# An antibody Fv against the helices of ZapA

An aspartate wedged in sequence between a glutamate and a tyrosine stood out on the helical surface of the clostridial cell division protein ZapA. It lay in a stretch where acidic side chains were interspersed with greasy ones, offering an antibody Fv both charges to pair and nonpolar surface to cover.

ZapA sequence: MEEKKDMQKVAVRIFDEEYIVKGNEQAEYMEMLAAYVDKRMRMISQRNKYLSATKVAVLTALNLADDLNKLQEDYDELVKMIEEDKKNKKE

Starting Fv: VH: DVQLQQSGAELVRPGASVKLSCKASGYIFPGDFMHWVKQTPVHGLEWIGAIHLEYGLNAYSQKFKGKATKTADKSSSTAYMELRSLTSEDSAVYYCTIGEIYFGYKDYWGQGTLVTVSS VL: DIVMTQSPKSMSMSVGERVTLSCKASENKSNRLSWYQQKPEQSPKLLIYGTSNRYTGVPDRFTGSGSATDFTLTLSSVQAEDLADYYCGQPTLVRLTFGAGTKLELK

Predicted complex (target, then binder):
Amino acid sequence: MEEKKDMQKVAVRIFDEEYIVKGNEQAEYMEMLAAYVDKRMRMISQRNKYLSATKVAVLTALNLADDLNKLQEDYDELVKMIEEDKKNKKE
Amino acid sequence: DVQLQQSGAELVRPGASVKLSCKASGYIFPGDFMHWVKQTPVHGLEWIGAIHLEYGLNAYSQKFKGKATKTADKSSSTAYMELRSLTSEDSAVYYCTIGEIYFGYKDYWGQGTLVTVSS
Amino acid sequence: DIVMTQSPKSMSMSVGERVTLSCKASENKSNRLSWYQQKPEQSPKLLIYGTSNRYTGVPDRFTGSGSATDFTLTLSSVQAEDLADYYCGQPTLVRLTFGAGTKLELK
Repeated sequence: MEEKKDMQKVAVRIFDEEYIVKGNEQAEYMEMLAAYVDKRMRMISQRNKYLSATKVAVLTALNLADDLNKLQEDYDELVKMIEEDKKNKKE
Repeated sequence: DVQLQQSGAELVRPGASVKLSCKASGYIFPGDFMHWVKQTPVHGLEWIGAIHLEYGLNAYSQKFKGKATKTADKSSSTAYMELRSLTSEDSAVYYCTIGEIYFGYKDYWGQGTLVTVSS
Repeated sequence: DIVMTQSPKSMSMSVGERVTLSCKASENKSNRLSWYQQKPEQSPKLLIYGTSNRYTGVPDRFTGSGSATDFTLTLSSVQAEDLADYYCGQPTLVRLTFGAGTKLELK
């Protein structure tokens, strides 16, 4: 018997391989994520044509982690700006 | 696909104020800021500041604090920038722009608004 | 605020020549530098993001490189349609700083 929780299965294509992605997210969202990862892997492959698919994937993950870290840095700057604005209004 | 439509050219007198608008249509990622940029032949592109269309959070370049005031209307997806105490130094083309530099790599610019301060 | 210093201020070139434009940032915010092209009477458009990534539709004769605070934009063979003003910029979520620009002209 199928489990009664809302699990979605979506077939996606990433770097010329097909994957079944399961999760609670909408299919369109999972397809968007897959398309994004595919795009990033192809960009790395274009610059580094002799890399294995595994190395391309690892470099892609490192680049995404870098993007996330930079977004965190910018978020921290935004928080400081809000806090400075509050101090100036008190004075 | 996002389009930025700016208000029309302005001819204004010194000492007056002008209010420019930039209407965004299409999808805007949550957390994106709309930036305002001044362009003159002498200085090229100069960043004025940024505003968040939904929350109205503002950042300003130090050079433009006191000169520019930015507001936003979420319901119409329109950002506004008011320039006060106009001088000939404020004569320029003003752009609005949204650049997504994370995760999506998208670049959107308005067509520019020419402001001429006549003496 | 971060200061972006571009050089040269202007440059005259013949079609087919190799061109290198320079941009120096006052602070190390590595892998954030962008290059923009602006042709007469047009809005700026993104050429390079994240120091070396070509934006969609940008010809491969444009190459961005650099590290730390020193960045370059290289055109391997200048074409007539490449005559424009070129700006380096450093976009973040809440800031967008530009250099003063480099004008590229034909001889």

All structures and outcomes here came from computational prediction, and real binding may differ. Antibody residues are marked HC (heavy chain) or LC (light chain) and numbered sequentially along each chain; unmarked residues belong to ZapA. Each design was built on the reference, the best sequence up to that point, and compared with it. The first reference was the starting Fv, which had no reliably modelled position on ZapA.

## The CDR loops and adjoining framework

The first design combined HC Tyr102His with LC Thr92Lys and LC Leu93Arg, and it was predicted to bind worse. Added positive charge in CDR-L3 might have suited an acidic helix, but neither version docked convincingly, so no contact could explain the decline.

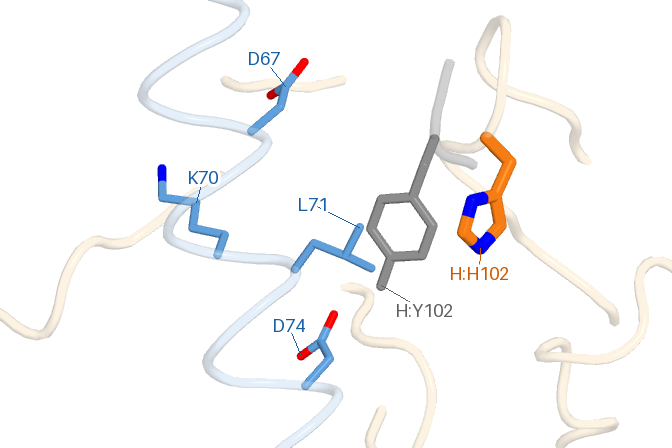
HC Tyr102His near Asp67, Lys70, Leu71 and Asp74, with the old side chain gray, the new one orange and ZapA residues blue. Each close-up shows one of several predicted models, with close polar atoms joined by dashes; the discussion ignores those that don't recur across predictions.

With LC Arg32Lys and the framework mutation LC Tyr49Trp, predicted affinity was lower. One mutation kept a positive charge and the other an aromatic ring, but the placement of the Fv remained uncertain and the cause was unclear.

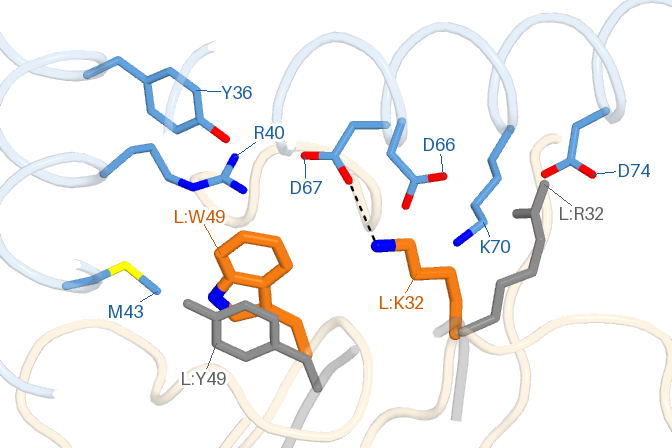
LC Arg32Lys and LC Tyr49Trp with Tyr36, Arg40, Met43, Asp66, Asp67, Lys70 and Asp74.

HC Leu57Arg together with LC Ser30Thr was predicted to be deleterious. The pair put a charge in place of a hydrophobic side chain in CDR-H2 and added a methyl group to CDR-L1, without producing a dependable binding mode.

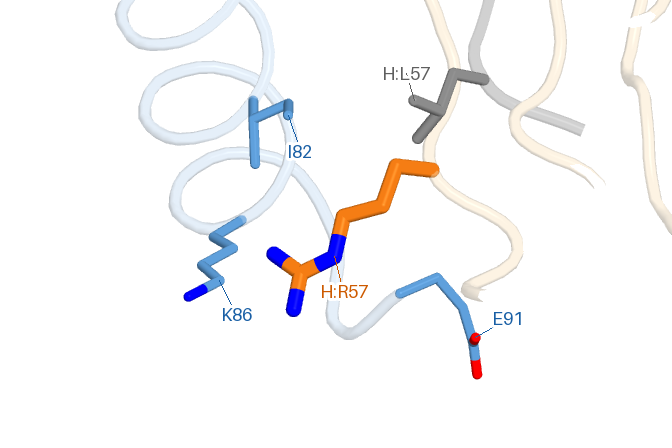
HC Leu57Arg beside Ile82, Lys86 and Glu91.

Pairing HC Phe33Leu with HC Tyr105Glu was predicted to destabilize the complex. Both mutations removed aromatic rings, which often supply much of an antibody's binding surface, though there were no trustworthy contacts to support that explanation.

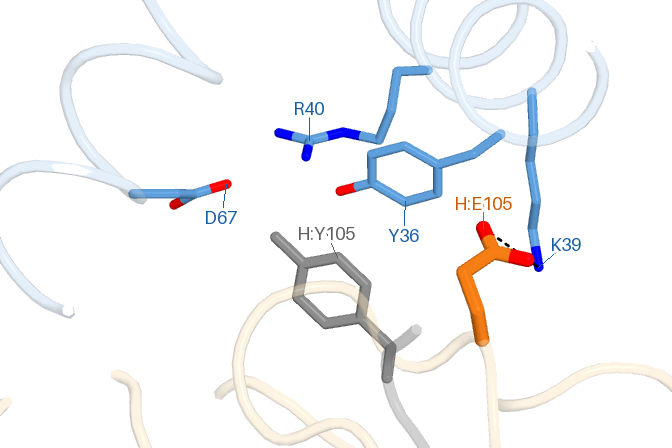
HC Tyr105Glu with Tyr36, Lys39, Arg40 and Asp67.

## CDR-H2 and the light-chain loops

A design carrying HC Leu57Trp, HC Asn58Tyr and LC Arg32Glu was predicted to bind worse. It added aromatic bulk to CDR-H2 and reversed a charge in CDR-L1. The reversal could have been unwelcome against an acidic surface, but the docking was too uncertain to tell.

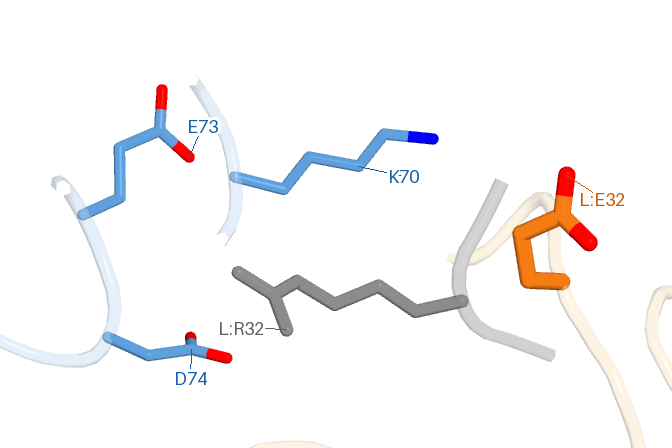
LC Arg32Glu near Lys70, Glu73 and Asp74.

HC Asn58Glu with HC Tyr105His was predicted to be roughly neutral. This design did settle into a modelled position, in which HC Glu58 only grazed Met81 and HC His105 made no lasting contact. Neither mutation was kept.

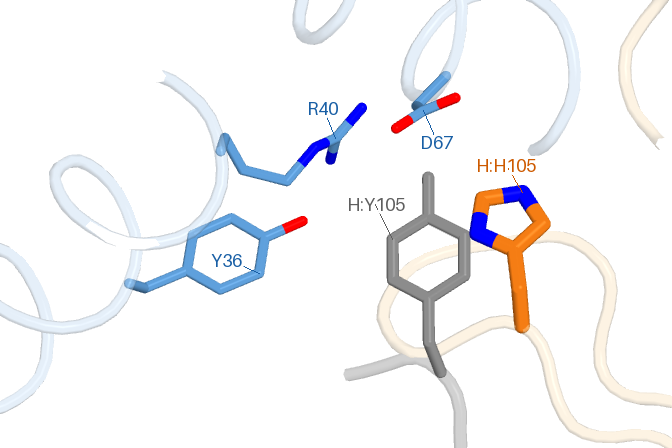
HC Tyr105His with Tyr36, Arg40 and Asp67.

For HC Asn58Ile, LC Asn31Tyr and LC Arg32Asp, predicted affinity was lower. An acid again replaced LC Arg32, and again no clear complex emerged that could separate its effect from the others. The starting Fv remained the reference.

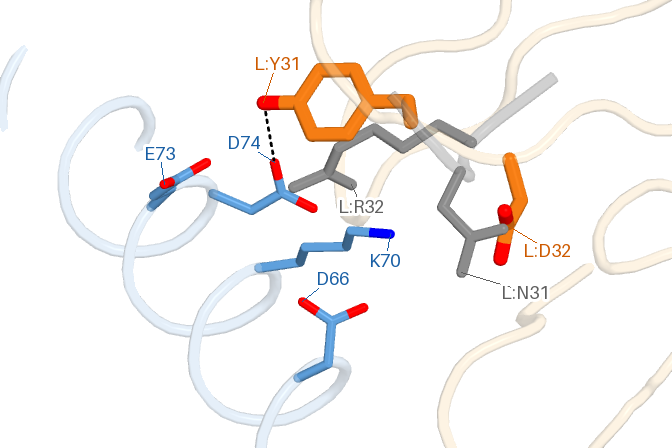
LC Arg32Asp and LC Asn31Tyr with Asp66, Lys70, Glu73 and Asp74.

The combination of HC His52Ser, LC Asn53Trp and LC Pro91Val was predicted to bind better, and it became the reference. The Fv now had a defined position, with LC Trp53 of CDR-L2 lying against Met43 and Arg47. A broad indole suits such a patch, since it can cover both a methionine and the long stem of an arginine. HC Ser52 and LC Val91 had no persistent contacts but might have reshaped their loops, so the tryptophan could not take sole credit.

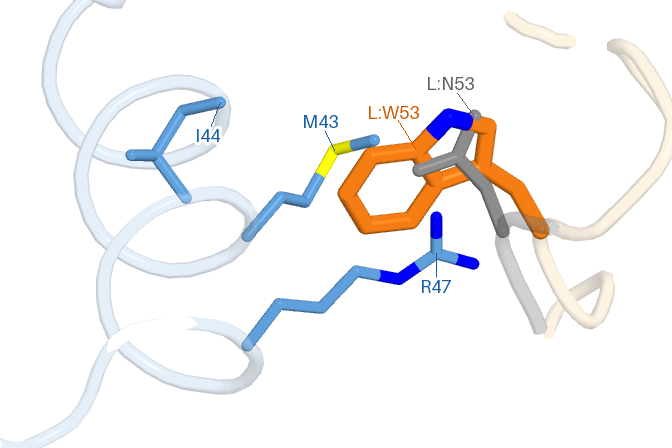
LC Asn53Trp against Met43, Ile44 and Arg47.

## CDR-L3 and its neighbouring loops

HC Leu57Phe, LC Thr92Ser and LC Leu93Phe together were predicted to bind far worse. In the reference, HC Leu57 brushed Leu78 and Ile82, LC Thr92 and LC Leu93 both rested on Asp74, and the backbone of LC Leu93 hydrogen-bonded to that aspartate. The mutant lost its defined position. A phenylalanine could in principle keep a backbone bond, so disturbed packing around Asp74 was one plausible cause.

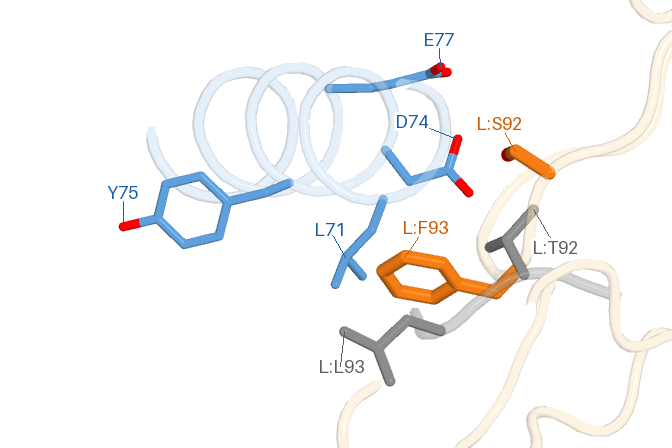
LC Leu93Phe and LC Thr92Ser with Leu71, Asp74, Tyr75 and Glu77.

Predicted affinity was much lower with HC Tyr102His, HC Tyr105Ser and LC Thr92Tyr. HC Tyr102 had lain across Asp67, Lys70, Leu71 and Asp74, hydrogen-bonding to Asp74 and, through its backbone, to Tyr36. HC Tyr105 had packed against Arg40 and hydrogen-bonded to it. Shrinking both tyrosines while enlarging LC Thr92 beside Asp74 probably spoiled the fit, and no reliable complex remained.

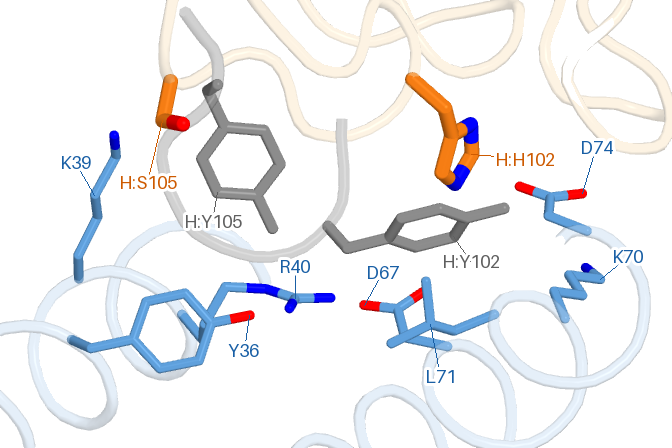
HC Tyr102His and HC Tyr105Ser, laid onto the reference pose, with Tyr36, Lys39, Arg40, Asp67, Lys70, Leu71 and Asp74.

The set LC Ser52Glu, LC Val94Gly and LC Arg95Tyr was predicted to be strongly deleterious. LC Ser52 had hydrogen-bonded to Arg47 through both side chain and backbone, LC Val94 had packed against Leu78, and LC Arg95 had formed a salt bridge with Glu77. A glutamate might have paired with Arg47, but glycine offered no side chain and tyrosine no charge, which may explain why the docking became uncertain.

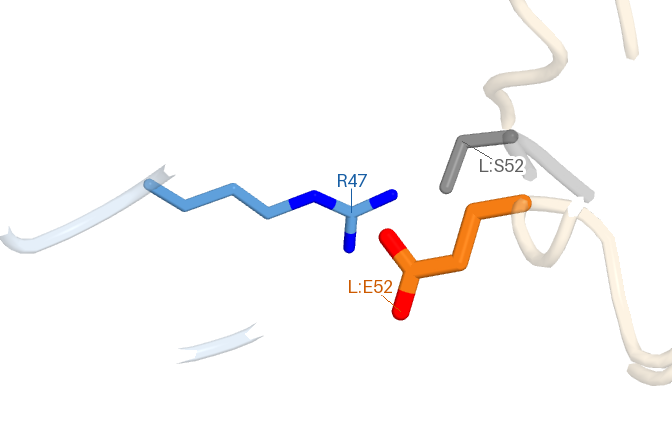
LC Ser52Glu beside Arg47.

HC Tyr102Lys, LC Ser52Arg and LC Leu93His were predicted to destabilize the complex severely. They replaced both the ring and the leucine that met Asp74, and put a positive charge where the serine had bonded to Arg47. Lost packing and charge repulsion were both plausible, but the mutant had no credible placement from which to judge.

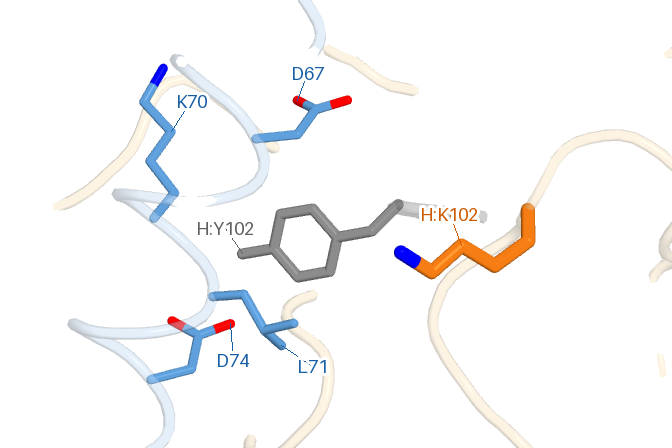
HC Tyr102Lys, laid onto the reference pose, with Asp67, Lys70, Leu71 and Asp74.

With LC Ser52Leu and LC Leu93Asn, the Fv was predicted to bind much worse and no longer docked consistently. Leucine could not reproduce the serine's side-chain bond to Arg47, and asparagine offered less nonpolar surface beside Asp74. Either change could have been responsible, and the reference stayed as it was.

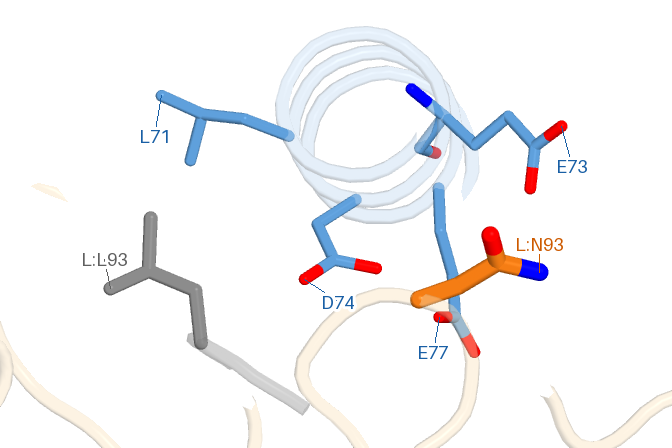
LC Leu93Asn, laid onto the reference pose, with Leu71, Glu73, Asp74 and Glu77.

## The heavy-chain loops, CDR-L1 and CDR-L2

HC Gly99Lys, HC Phe103Gln and LC Ser52Asp were predicted to stabilize the complex, and all three were carried forward. LC Asp52 exchanged the serine's hydrogen bonds for a salt bridge with Arg47. HC Gln103 gave up the phenylalanine's packing on Tyr36, while HC position 99 had no stable contact before or after. Elsewhere, HC Tyr102 gained a hydrogen bond to the Lys70 backbone, and LC Thr92 left Asp74 to bond with Glu77. The salt bridge was an attractive explanation, though unproven: glutamate here had belonged to a much poorer design, perhaps because of its extra length or its accompanying mutations.

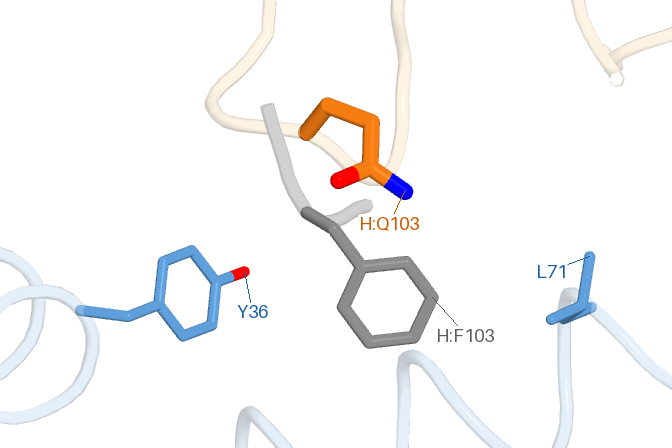
HC Phe103Gln near Tyr36 and Leu71.

A design with HC Phe33Leu, HC Leu57Ala and LC Arg32Tyr had lower predicted affinity. The Fv sat differently, with HC Leu33 touching Met81 as well as Leu78, and HC Ala57 meeting Met81, Ile82 and Asp85. LC Arg32 had formed salt bridges with Glu73 and Asp74, packed against Lys70 and hydrogen-bonded to its backbone, whereas the tyrosine only packed on Leu71. The new packing apparently did not make up for that polar network, although the shift complicated any attribution.

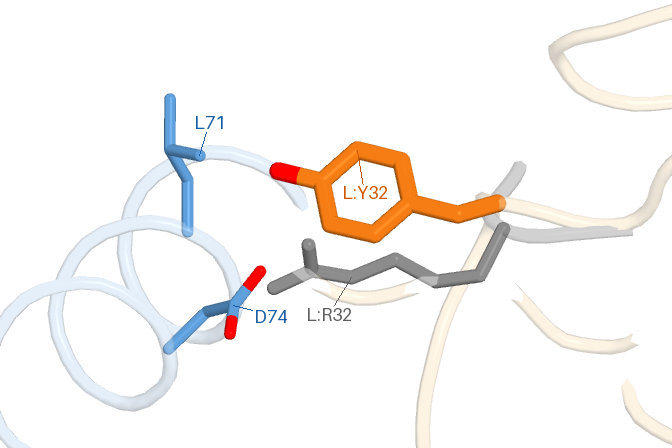
LC Arg32Tyr, with the old binder laid onto the new pose, near Leu71 and Asp74.

HC Tyr55Asp with HC Glu100Arg was predicted to be beneficial, and both were kept. Neither position contacted ZapA consistently before or after, so any effect was probably indirect, through loop shape or electrostatics. HC Phe33 and LC Leu93 gained packing on Tyr75, and LC Asp52 added a backbone hydrogen bond to Arg47, while LC Thr92 and LC Val94 lost their contacts with Glu77.

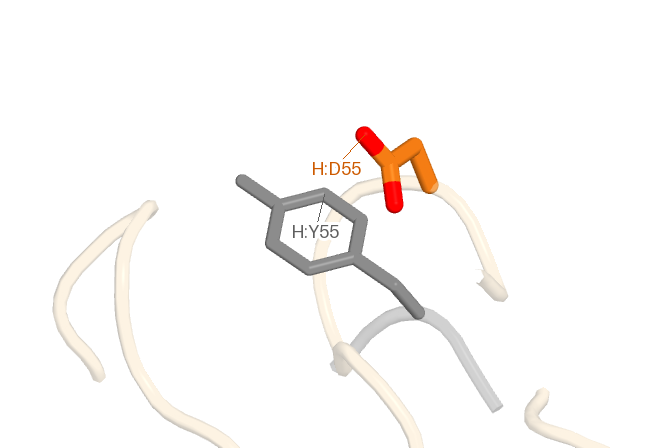
HC Tyr55Asp, with no ZapA residue close enough to be drawn.

## The ZapA surface as a whole

That last design was the best overall and was predicted to bind far better than the starting Fv, although its modelled interface was only moderately certain. It carried HC His52Ser, HC Tyr55Asp, HC Gly99Lys, HC Glu100Arg and HC Phe103Gln, along with LC Ser52Asp, LC Asn53Trp and LC Pro91Val.

Final Fv: VH: DVQLQQSGAELVRPGASVKLSCKASGYIFPGDFMHWVKQTPVHGLEWIGAISLEDGLNAYSQKFKGKATKTADKSSSTAYMELRSLTSEDSAVYYCTIKRIYQGYKDYWGQGTLVTVSS VL: DIVMTQSPKSMSMSVGERVTLSCKASENKSNRLSWYQQKPEQSPKLLIYGTDWRYTGVPDRFTGSGSATDFTLTLSSVQAEDLADYYCGQVTLVRLTFGAGTKLELK

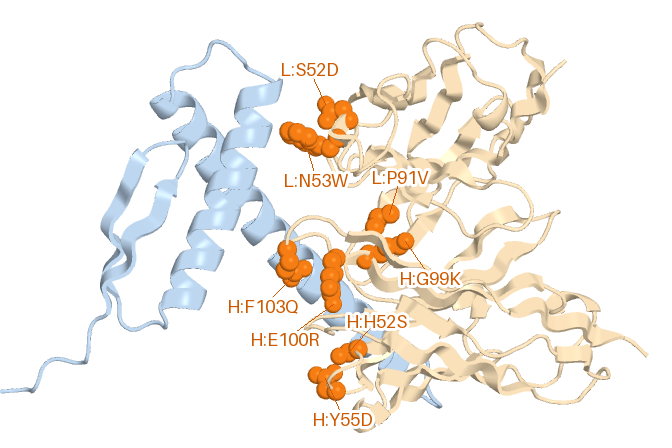
The final complex, with ZapA pale blue, the Fv pale orange and side chains that differ from the start as orange spheres.

The predictions favored a binder that surrounded Asp74, with a tyrosine at HC 102 to pack and hydrogen-bond, an arginine at LC 32 to pair with Glu73 and Asp74, and a leucine at LC 93 to add packing and a backbone bond. Further along the helix, hydrophobic HC Phe33, HC Leu57, HC Ala59 and LC Val94 covered Tyr75, Leu78, Met81 and Ile82, while basic LC Arg95 and HC Lys65 met Glu77 and Asp85. The Met43 and Arg47 patch suited different chemistry: a large aromatic at LC 53 and a short acid at LC 52.

The predictions disfavored every design that replaced HC Tyr102, LC Arg32, LC Leu93, HC Phe33 or HC Leu57, as well as those with a long or bulky side chain at LC 52. Because mutations always came in groups, these were patterns rather than isolated effects. The safest reading was to preserve the contacts around Asp74, match the flanking charges and avoid disturbing the packing between them.